# Mutational analysis of an antibody Fv against a Lachnospiraceae S24 family peptidase

The starting design is an antibody Fv modelled with both its heavy and light chains against an S24 family peptidase from Lachnospiraceae. All structures and binding changes described here are computed predictions, not measurements.

Target sequence: MNKIIQIQEVLEEKRQVYLPNTLLYSKGDFLMDIQGHGMEPDYPDGSTVIVSQHEKVDIKDTGIFLLNEKLMIKELGENELVCKNNNFENIPLSESDTVICIGKVIGICNKDDIIF

Starting design: VH: QVQLTESGPGLVAPSQSLSITCTVSGFSLTRSGVHWVRQPPGKGLEWLVVIWADDDKVYNSALKSRLSISKDNSKSQVFLKMNSLQTDDTAMYYCARLSLSDYWGQGTTLTVSS VL: DIELTQSPATLSVTPGDSVSLSCRASQSLDDQLHWYQQKSHESPRLLIKYATARDSGIPSRFSGSGSGTDFTLSINSVETEDFGMYFCQQSLIHPRTFGGGTKLEIK

Predicted starting complex, target first:
Amino acid sequence: MNKIIQIQEVLEEKRQVYLPNTLLYSKGDFLMDIQGHGMEPDYPDGSTVIVSQHEKVDIKDTGIFLLNEKLMIKELGENELVCKNNNFENIPLSESDTVICIGKVIGICNKDDIIF
Amino acid sequence: QVQLTESGPGLVAPSQSLSITCTVSGFSLTRSGVHWVRQPPGKGLEWLVVIWADDDKVYNSALKSRLSISKDNSKSQVFLKMNSLQTDDTAMYYCARLSLSDYWGQGTTLTVSS
Amino acid sequence: DIELTQSPATLSVTPGDSVSLSCRASQSLDDQLHWYQQKSHESPRLLIKYATARDSGIPSRFSGSGSGTDFTLSINSVETEDFGMYFCQQSLIHPRTFGGGTKLEIK
Repeated sequence: MNKIIQIQEVLEEKRQVYLPNTLLYSKGDFLMDIQGHGMEPDYPDGSTVIVSQHEKVDIKDTGIFLLNEKLMIKELGENELVCKNNNFENIPLSESDTVICIGKVIGICNKDDIIF
Repeated sequence: QVQLTESGPGLVAPSQSLSITCTVSGFSLTRSGVHWVRQPPGKGLEWLVVIWADDDKVYNSALKSRLSISKDNSKSQVFLKMNSLQTDDTAMYYCARLSLSDYWGQGTTLTVSS
Repeated sequence: DIELTQSPATLSVTPGDSVSLSCRASQSLDDQLHWYQQKSHESPRLLIKYATARDSGIPSRFSGSGSGTDFTLSINSVETEDFGMYFCQQSLIHPRTFGGGTKLEIK
């Protein structure tokens, strides 16, 4: 069983949880619950995603970003943050924006695998 | 022992709605999620939706506009509804618990025909 | 959506033969690939989870290997009860998707 930190969006609570020792789960550093439809179909509203801080986020990868202190899940583009859902507008980045990549989204966590 | 059992109408006309029920035993809906998966005759499996223990729901985006899922924890029942049925919705419908160990119902056949 | 391509579509074998079934993914899954058996008129049965781990009660003649995009289910010394459909399923991203299947049939 791998230890991991779950971040609950609403309260920003951090707690230690355990996941099965699989290749994917062993790469994860924290879990994050997704609200919103911008990354559908891959990461739909209500998903729990696995975030790695040990992997580089390249163009076309999905990441967790702090854009001007707002936390969001997006695909990395050239000078923009991209929504996978075509019904949502991409976010162009300007020189005045502060963008911090928190980590790479590497997959969906099965919520029934989480042991508290 | 863990069991899941589907029940549904069997035959439904096009444009009508499907309502099928998954009744579970041997585990609590407050502790485990339930998935719905369908299989058209002679074809592969298609994942539809999950309802988690905390009542969070995740839908297959291709079908979300026609699907809804709910549950009654005290009755150990999960309810799947699908609107605007067409003949290509004809399939075996399964409910399942997909976790460290899998448990599947026996399935219920839905035929959409005039 | 992640596409899973299974080959061959059909394997015709004699009991006692050893076989390998292939599943290829359209993108890397790490180990988020699972193998199921489905016999006629039955629900799917989980055989192998996370590419390599046998589910409880699955005979040791079943084994899984691979990671990333190329996965293999091996059956060492096929028994008569093993004939049926086999399919792979990925859980890396939504929607969960299944391969088209390999039919294992008696020669």

Residues are numbered sequentially along each chain, not by an antibody convention, and binder residues are labelled heavy or light.

The heavy chain meets the target's N110–D112 through G33, W52 and L98, with heavy D54 and D56 both forming salt bridges to target K111. Heavy V58, S61 and K64 lie along the target's E40–G46 stretch. Light D30, D31 and Q32 face the helical patch around target L23 and L24, while light L92, I93 and H94 span target L24, G107, I108 and the loop at D42–P44. Each round makes one mutation in the running best.

## 1. Light I93K

Light I93K leaves computed binding essentially unchanged, and the starting design remains the running best. In CDR-L3, the isoleucine rests against target D42 and Y43. Lysine keeps both contacts and adds a salt bridge to D42, though the complementary charge brings no clear benefit in this round.

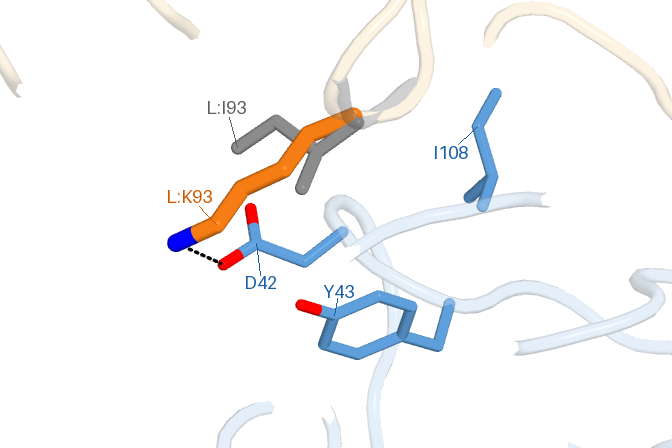
Light I93K beside target D42, Y43 and I108, with the old side chain in gray, the new one in orange and target residues in blue. Dashes in these pictures mark polar contacts in a single prediction; a bond that most other predictions lack is treated as absent in the text.

## 2. Light L92I

With light L92I, the modelled interaction gets much weaker, so the leucine stays. Leucine touches target L24 and G107 and makes a backbone hydrogen bond with I108. Isoleucine only packs against I108, and the pose shifts, creating new hydrogen bonds but breaking others, along with the heavy K64 salt bridge to target E40. Branching next to the backbone may fit this site poorly.

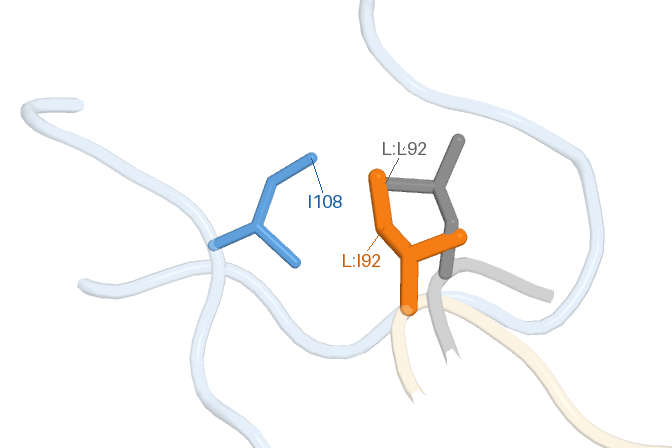
Light L92I near target I108, with the old binder superimposed on the new pose.

## 3. Heavy D56N

Heavy D56N is favored by the calculation and becomes the running best. This CDR-H2 position trades its salt bridge with target K111 for packing against G46. Since heavy D54 already pairs with K111, a second carboxylate may be redundant, and a neutral amide may be easier to accommodate near the target's acidic D45.

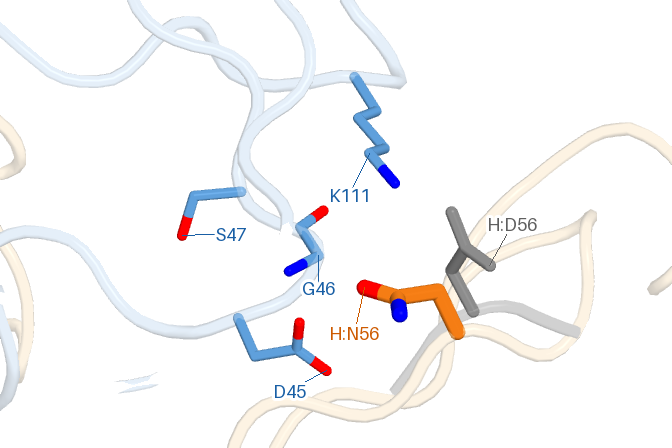
Heavy D56N with target D45, G46, S47 and K111.

## 4. Heavy S32N

Heavy S32N is predicted to be harmless but offers no gain, and is not retained. The CDR-H1 serine only grazes target D112, whereas the longer asparagine sits against it. Heavy N56 also acquires a hydrogen bond to target K111, yet these additions make little difference.

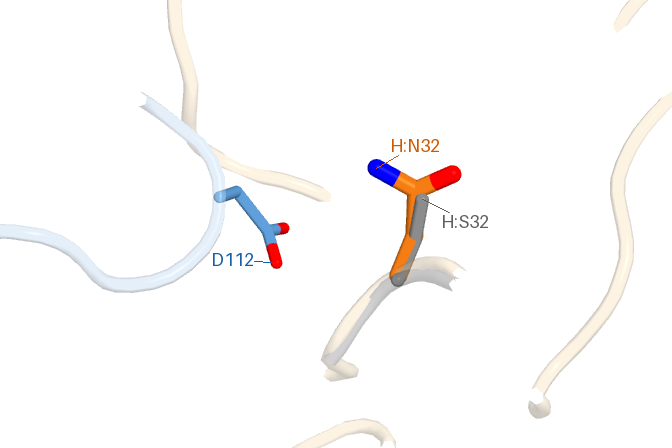
Heavy S32N next to target D112.

## 5. Light D30Q

Computed binding goes down sharply with light D30Q, which is discarded. The CDR-L1 aspartate lies against target L23 and L24 and forms a salt bridge with K27. Glutamine keeps L24 but turns to G107 and the backbone of I108. Elsewhere, heavy S99 loses hydrogen bonds to target D112 and D113, and light I93 leaves target D42. The charge pair may help hold the Fv in register.

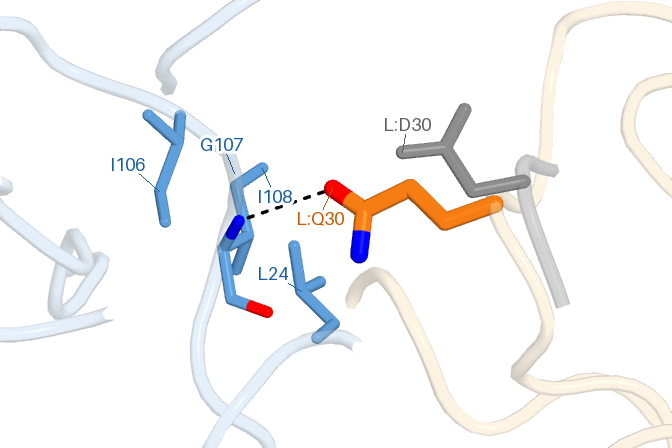
Light D30Q with target L24, I106, G107 and I108, the old binder overlaid on the new pose.

## 6. Light L92A

The predicted effect of light L92A is negative, and the running best stands. Alanine preserves the backbone hydrogen bond with target I108 but no longer reaches L24 or G107. This suggests that the leucine's nonpolar packing matters in its own right.

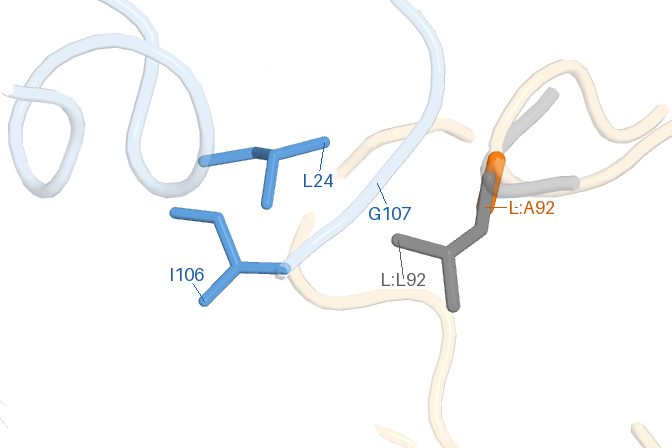
Light L92A facing target L24, I106 and G107.

## 7. Light I93F

Light I93F is strongly disfavored by the calculation and is dropped. Phenylalanine keeps the contact with target Y43 but loses D42. A rigid ring probably fits against this loop less well than isoleucine or the flexible lysine.

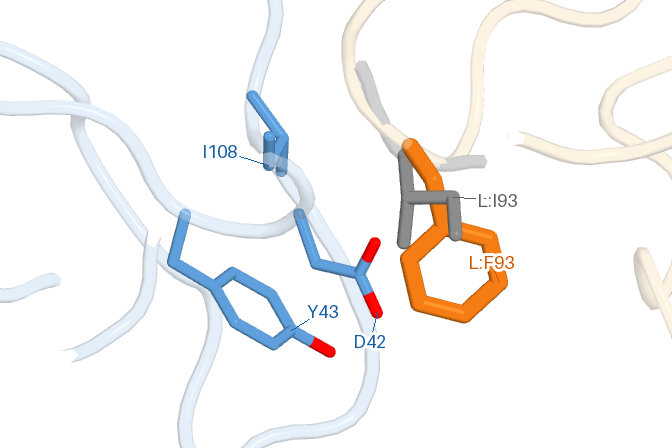
Light I93F alongside target D42, Y43 and I108.

## 8. Light Q32F

Light Q32F is predicted to be very harmful, so glutamine is kept. The original CDR-L1 side chain leans on target L24. With phenylalanine the complex has no reliable pose, so no new contacts can be assigned. Crowding by the ring is one possible cause.

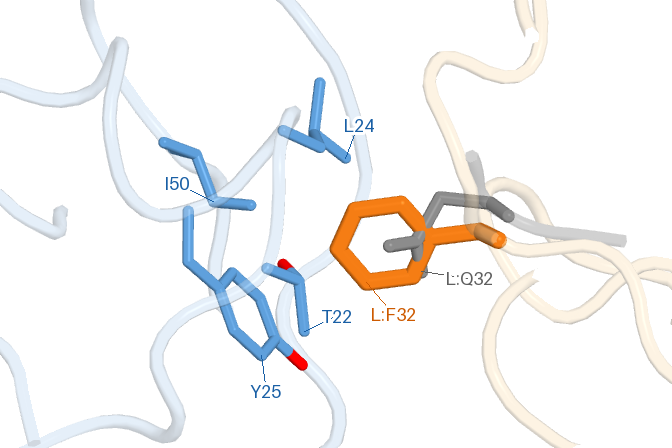
Light Q32F, placed on the earlier design's pose, with target T22, L24, Y25 and I50.

## 9. Light H94Y

The modelled interaction gets stronger with light H94Y, which joins heavy D56N in the running best. Tyrosine preserves histidine's backbone hydrogen bond with target D42 and its packing on P44 and I108, and also reaches S47. The larger ring plausibly fills this site more completely. Elsewhere, heavy W52 gains contact with target N110, while heavy S99 loses a hydrogen bond to the backbone of target D112.

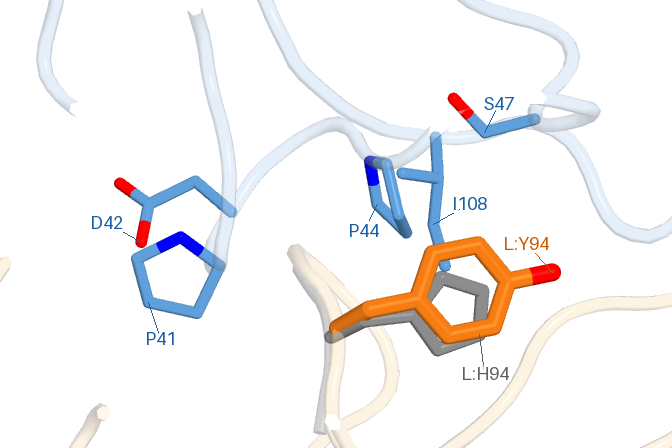
Light H94Y among target P41, D42, P44, S47 and I108.

## 10. Light D31S

Light D31S makes the modelled interaction far weaker and is set aside. The CDR-L1 aspartate touches target T22 and L23 and hydrogen-bonds to the backbone of L23 and L24. Serine holds no stable contact, and the Fv adopts a different pose. A carboxylate suits the exposed backbone amides at the start of a helix, an anchor that the short, neutral serine apparently cannot replace.

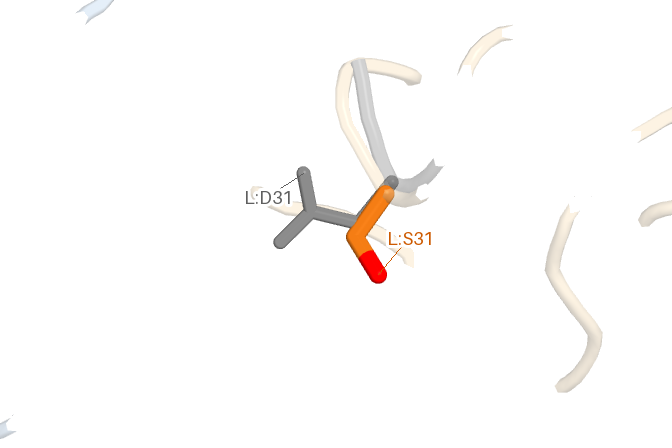
Light D31S, with the old binder superimposed on the new pose and no target residue near enough to draw.

## 11. Light I93T

The calculation is indifferent to light I93T, and the running best is unchanged. Threonine contacts target D42 and Y43 just as isoleucine does. A smaller, more polar side chain thus seems acceptable when it maintains both contacts.

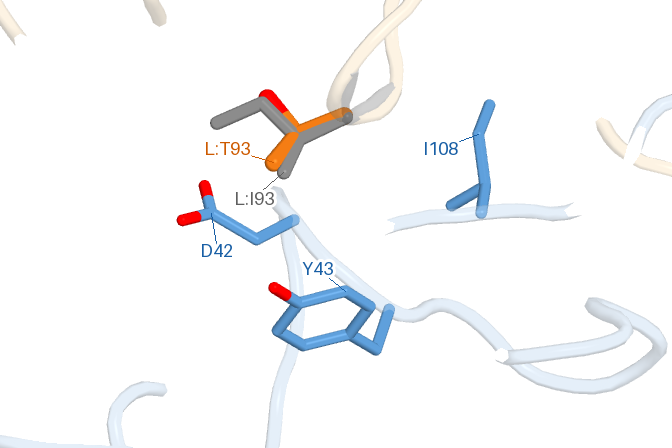
Light I93T with target D42, Y43 and I108.

## 12. Light Q32V

Computed binding holds roughly steady with light Q32V, which is not carried forward. Valine takes over the glutamine's contact with target L24. The amide therefore appears dispensable, and a compact nonpolar group serves about as well.

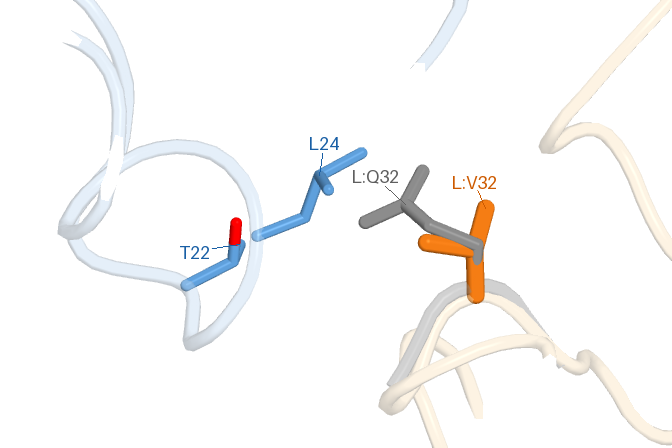
Light Q32V close to target T22 and L24.

## 13. Heavy L98P

The predicted effect of heavy L98P is neutral, and leucine remains. This CDR-H3 position gives up a backbone hydrogen bond to target N110, and the proline settles against D112. Either the bond contributes little or the new packing offsets its loss.

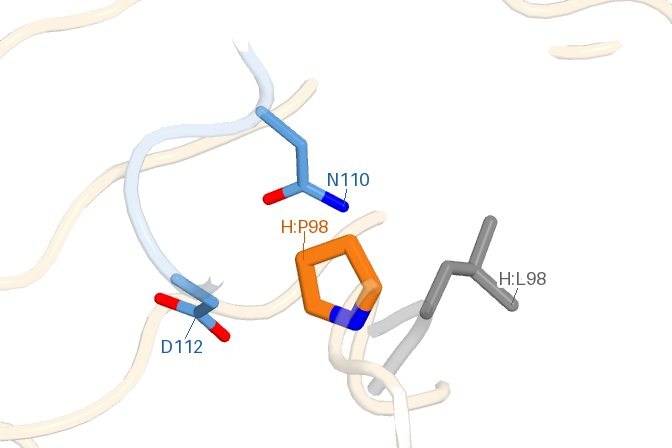
Heavy L98P with target N110 and D112.

## 14. Heavy D54W

Heavy D54W brings computed binding down steeply and is rejected. The salt bridge from CDR-H2 to target K111 disappears, tryptophan finds no lasting contact, and heavy N56 comes away from target G46. With position 56 already neutral, this removes the remaining charge partner of K111, although the ring's bulk may also contribute.

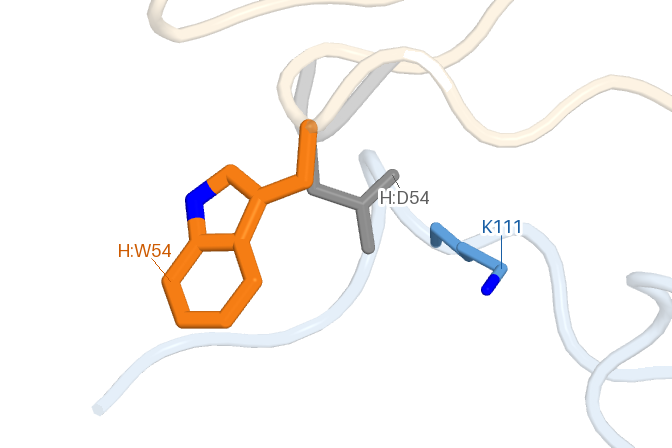
Heavy D54W near target K111.

## 15. Light L92M

Light L92M is predicted to be harmless, without displacing the running best. Methionine loses target G107 but keeps L24 and the backbone hydrogen bond with I108. Set beside isoleucine and alanine, it suggests that reaching L24 is the side chain's main job.

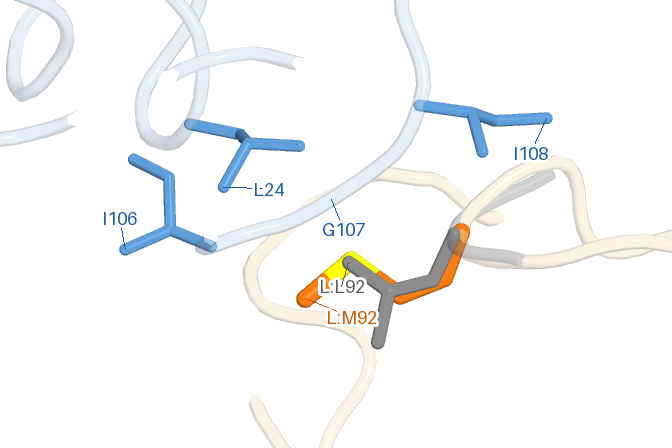
Light L92M against target L24, I106, G107 and I108.

## 16. Heavy V58T

The calculation heavily disfavors heavy V58T, so valine stays. Both CDR-H2 side chains touch target P44, but with threonine, heavy W52 loses target N110 and light Y94 loses target S47. A hydroxyl may be unwelcome against the nonpolar proline, though the contacts only partly explain so large an effect.

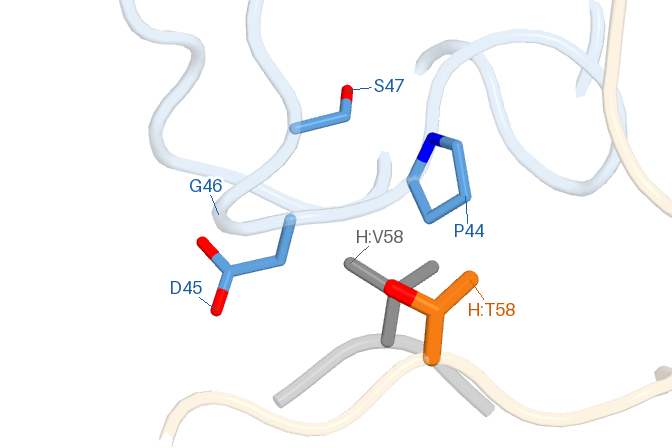
Heavy V58T beside target P44, D45, G46 and S47.

## 17. Light Q32K

For light Q32K the predicted effect is strongly negative, and the mutation is not kept. Glutamine contacts target L24, whereas the lysine variant cannot be placed with confidence. As valine is tolerated and phenylalanine is not, the site may exclude both a bulky ring and a long, charged side chain.

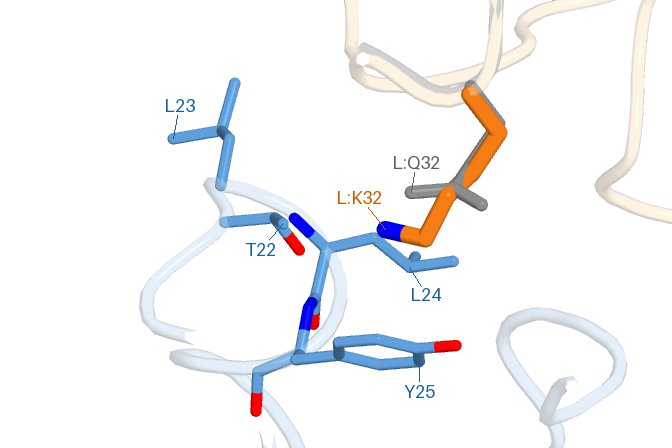
Light Q32K, overlaid on the earlier design's pose, with target T22, L23, L24 and Y25.

## 18. Light I93K

Light I93K, now made alongside heavy D56N and light H94Y, is predicted to be helpful and becomes the running best. As in round 1, lysine preserves the packing on target D42 and Y43 and adds a salt bridge to D42. These contacts do not explain the different outcome. The neighboring tyrosine might steady the loop, but neither earlier mutation is isolated as the cause.

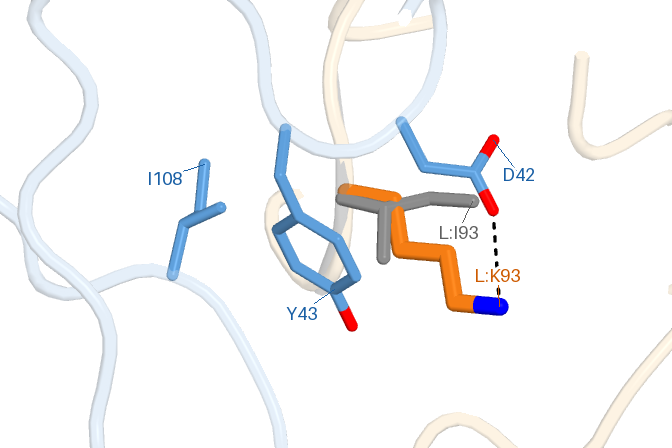
Light I93K next to target D42, Y43 and I108.

## The final design and the target's preferences

The best design combines heavy D56N with light I93K/H94Y. Its interface is modelled with confidence, and its predicted binding is far stronger than that of the starting design.

Final design: VH: QVQLTESGPGLVAPSQSLSITCTVSGFSLTRSGVHWVRQPPGKGLEWLVVIWADDNKVYNSALKSRLSISKDNSKSQVFLKMNSLQTDDTAMYYCARLSLSDYWGQGTTLTVSS VL: DIELTQSPATLSVTPGDSVSLSCRASQSLDDQLHWYQQKSHESPRLLIKYATARDSGIPSRFSGSGSGTDFTLSINSVETEDFGMYFCQQSLKYPRTFGGGTKLEIK

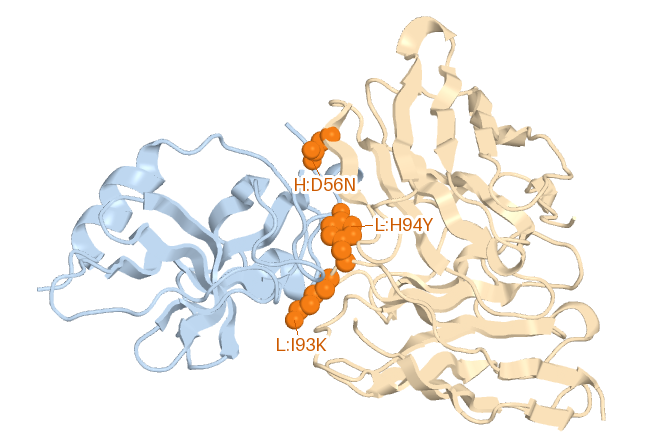
The whole final complex, with the target in pale blue, the binder in pale orange and side chains that differ from the start as orange spheres.

At the target's L23–K27 helix, the predictions favor aspartates at light 30 and 31, one pairing with K27 and the other binding the backbone. Target L24 is best met by leucine or methionine at light 92 and glutamine or valine at light 32. Along target D42–S47, the favored residues are tyrosine at light 94, valine at heavy 58 and, in the final background, lysine at light 93. Near target K111, the calculation prefers aspartate at heavy 54 with a neutral asparagine at heavy 56.

The predictions argue against replacing the aspartates at light 30, light 31 and heavy 54, shortening or β-branching light 92, or making heavy 58 polar. They also disfavor phenylalanine at light 32 or 93 and lysine at light 32.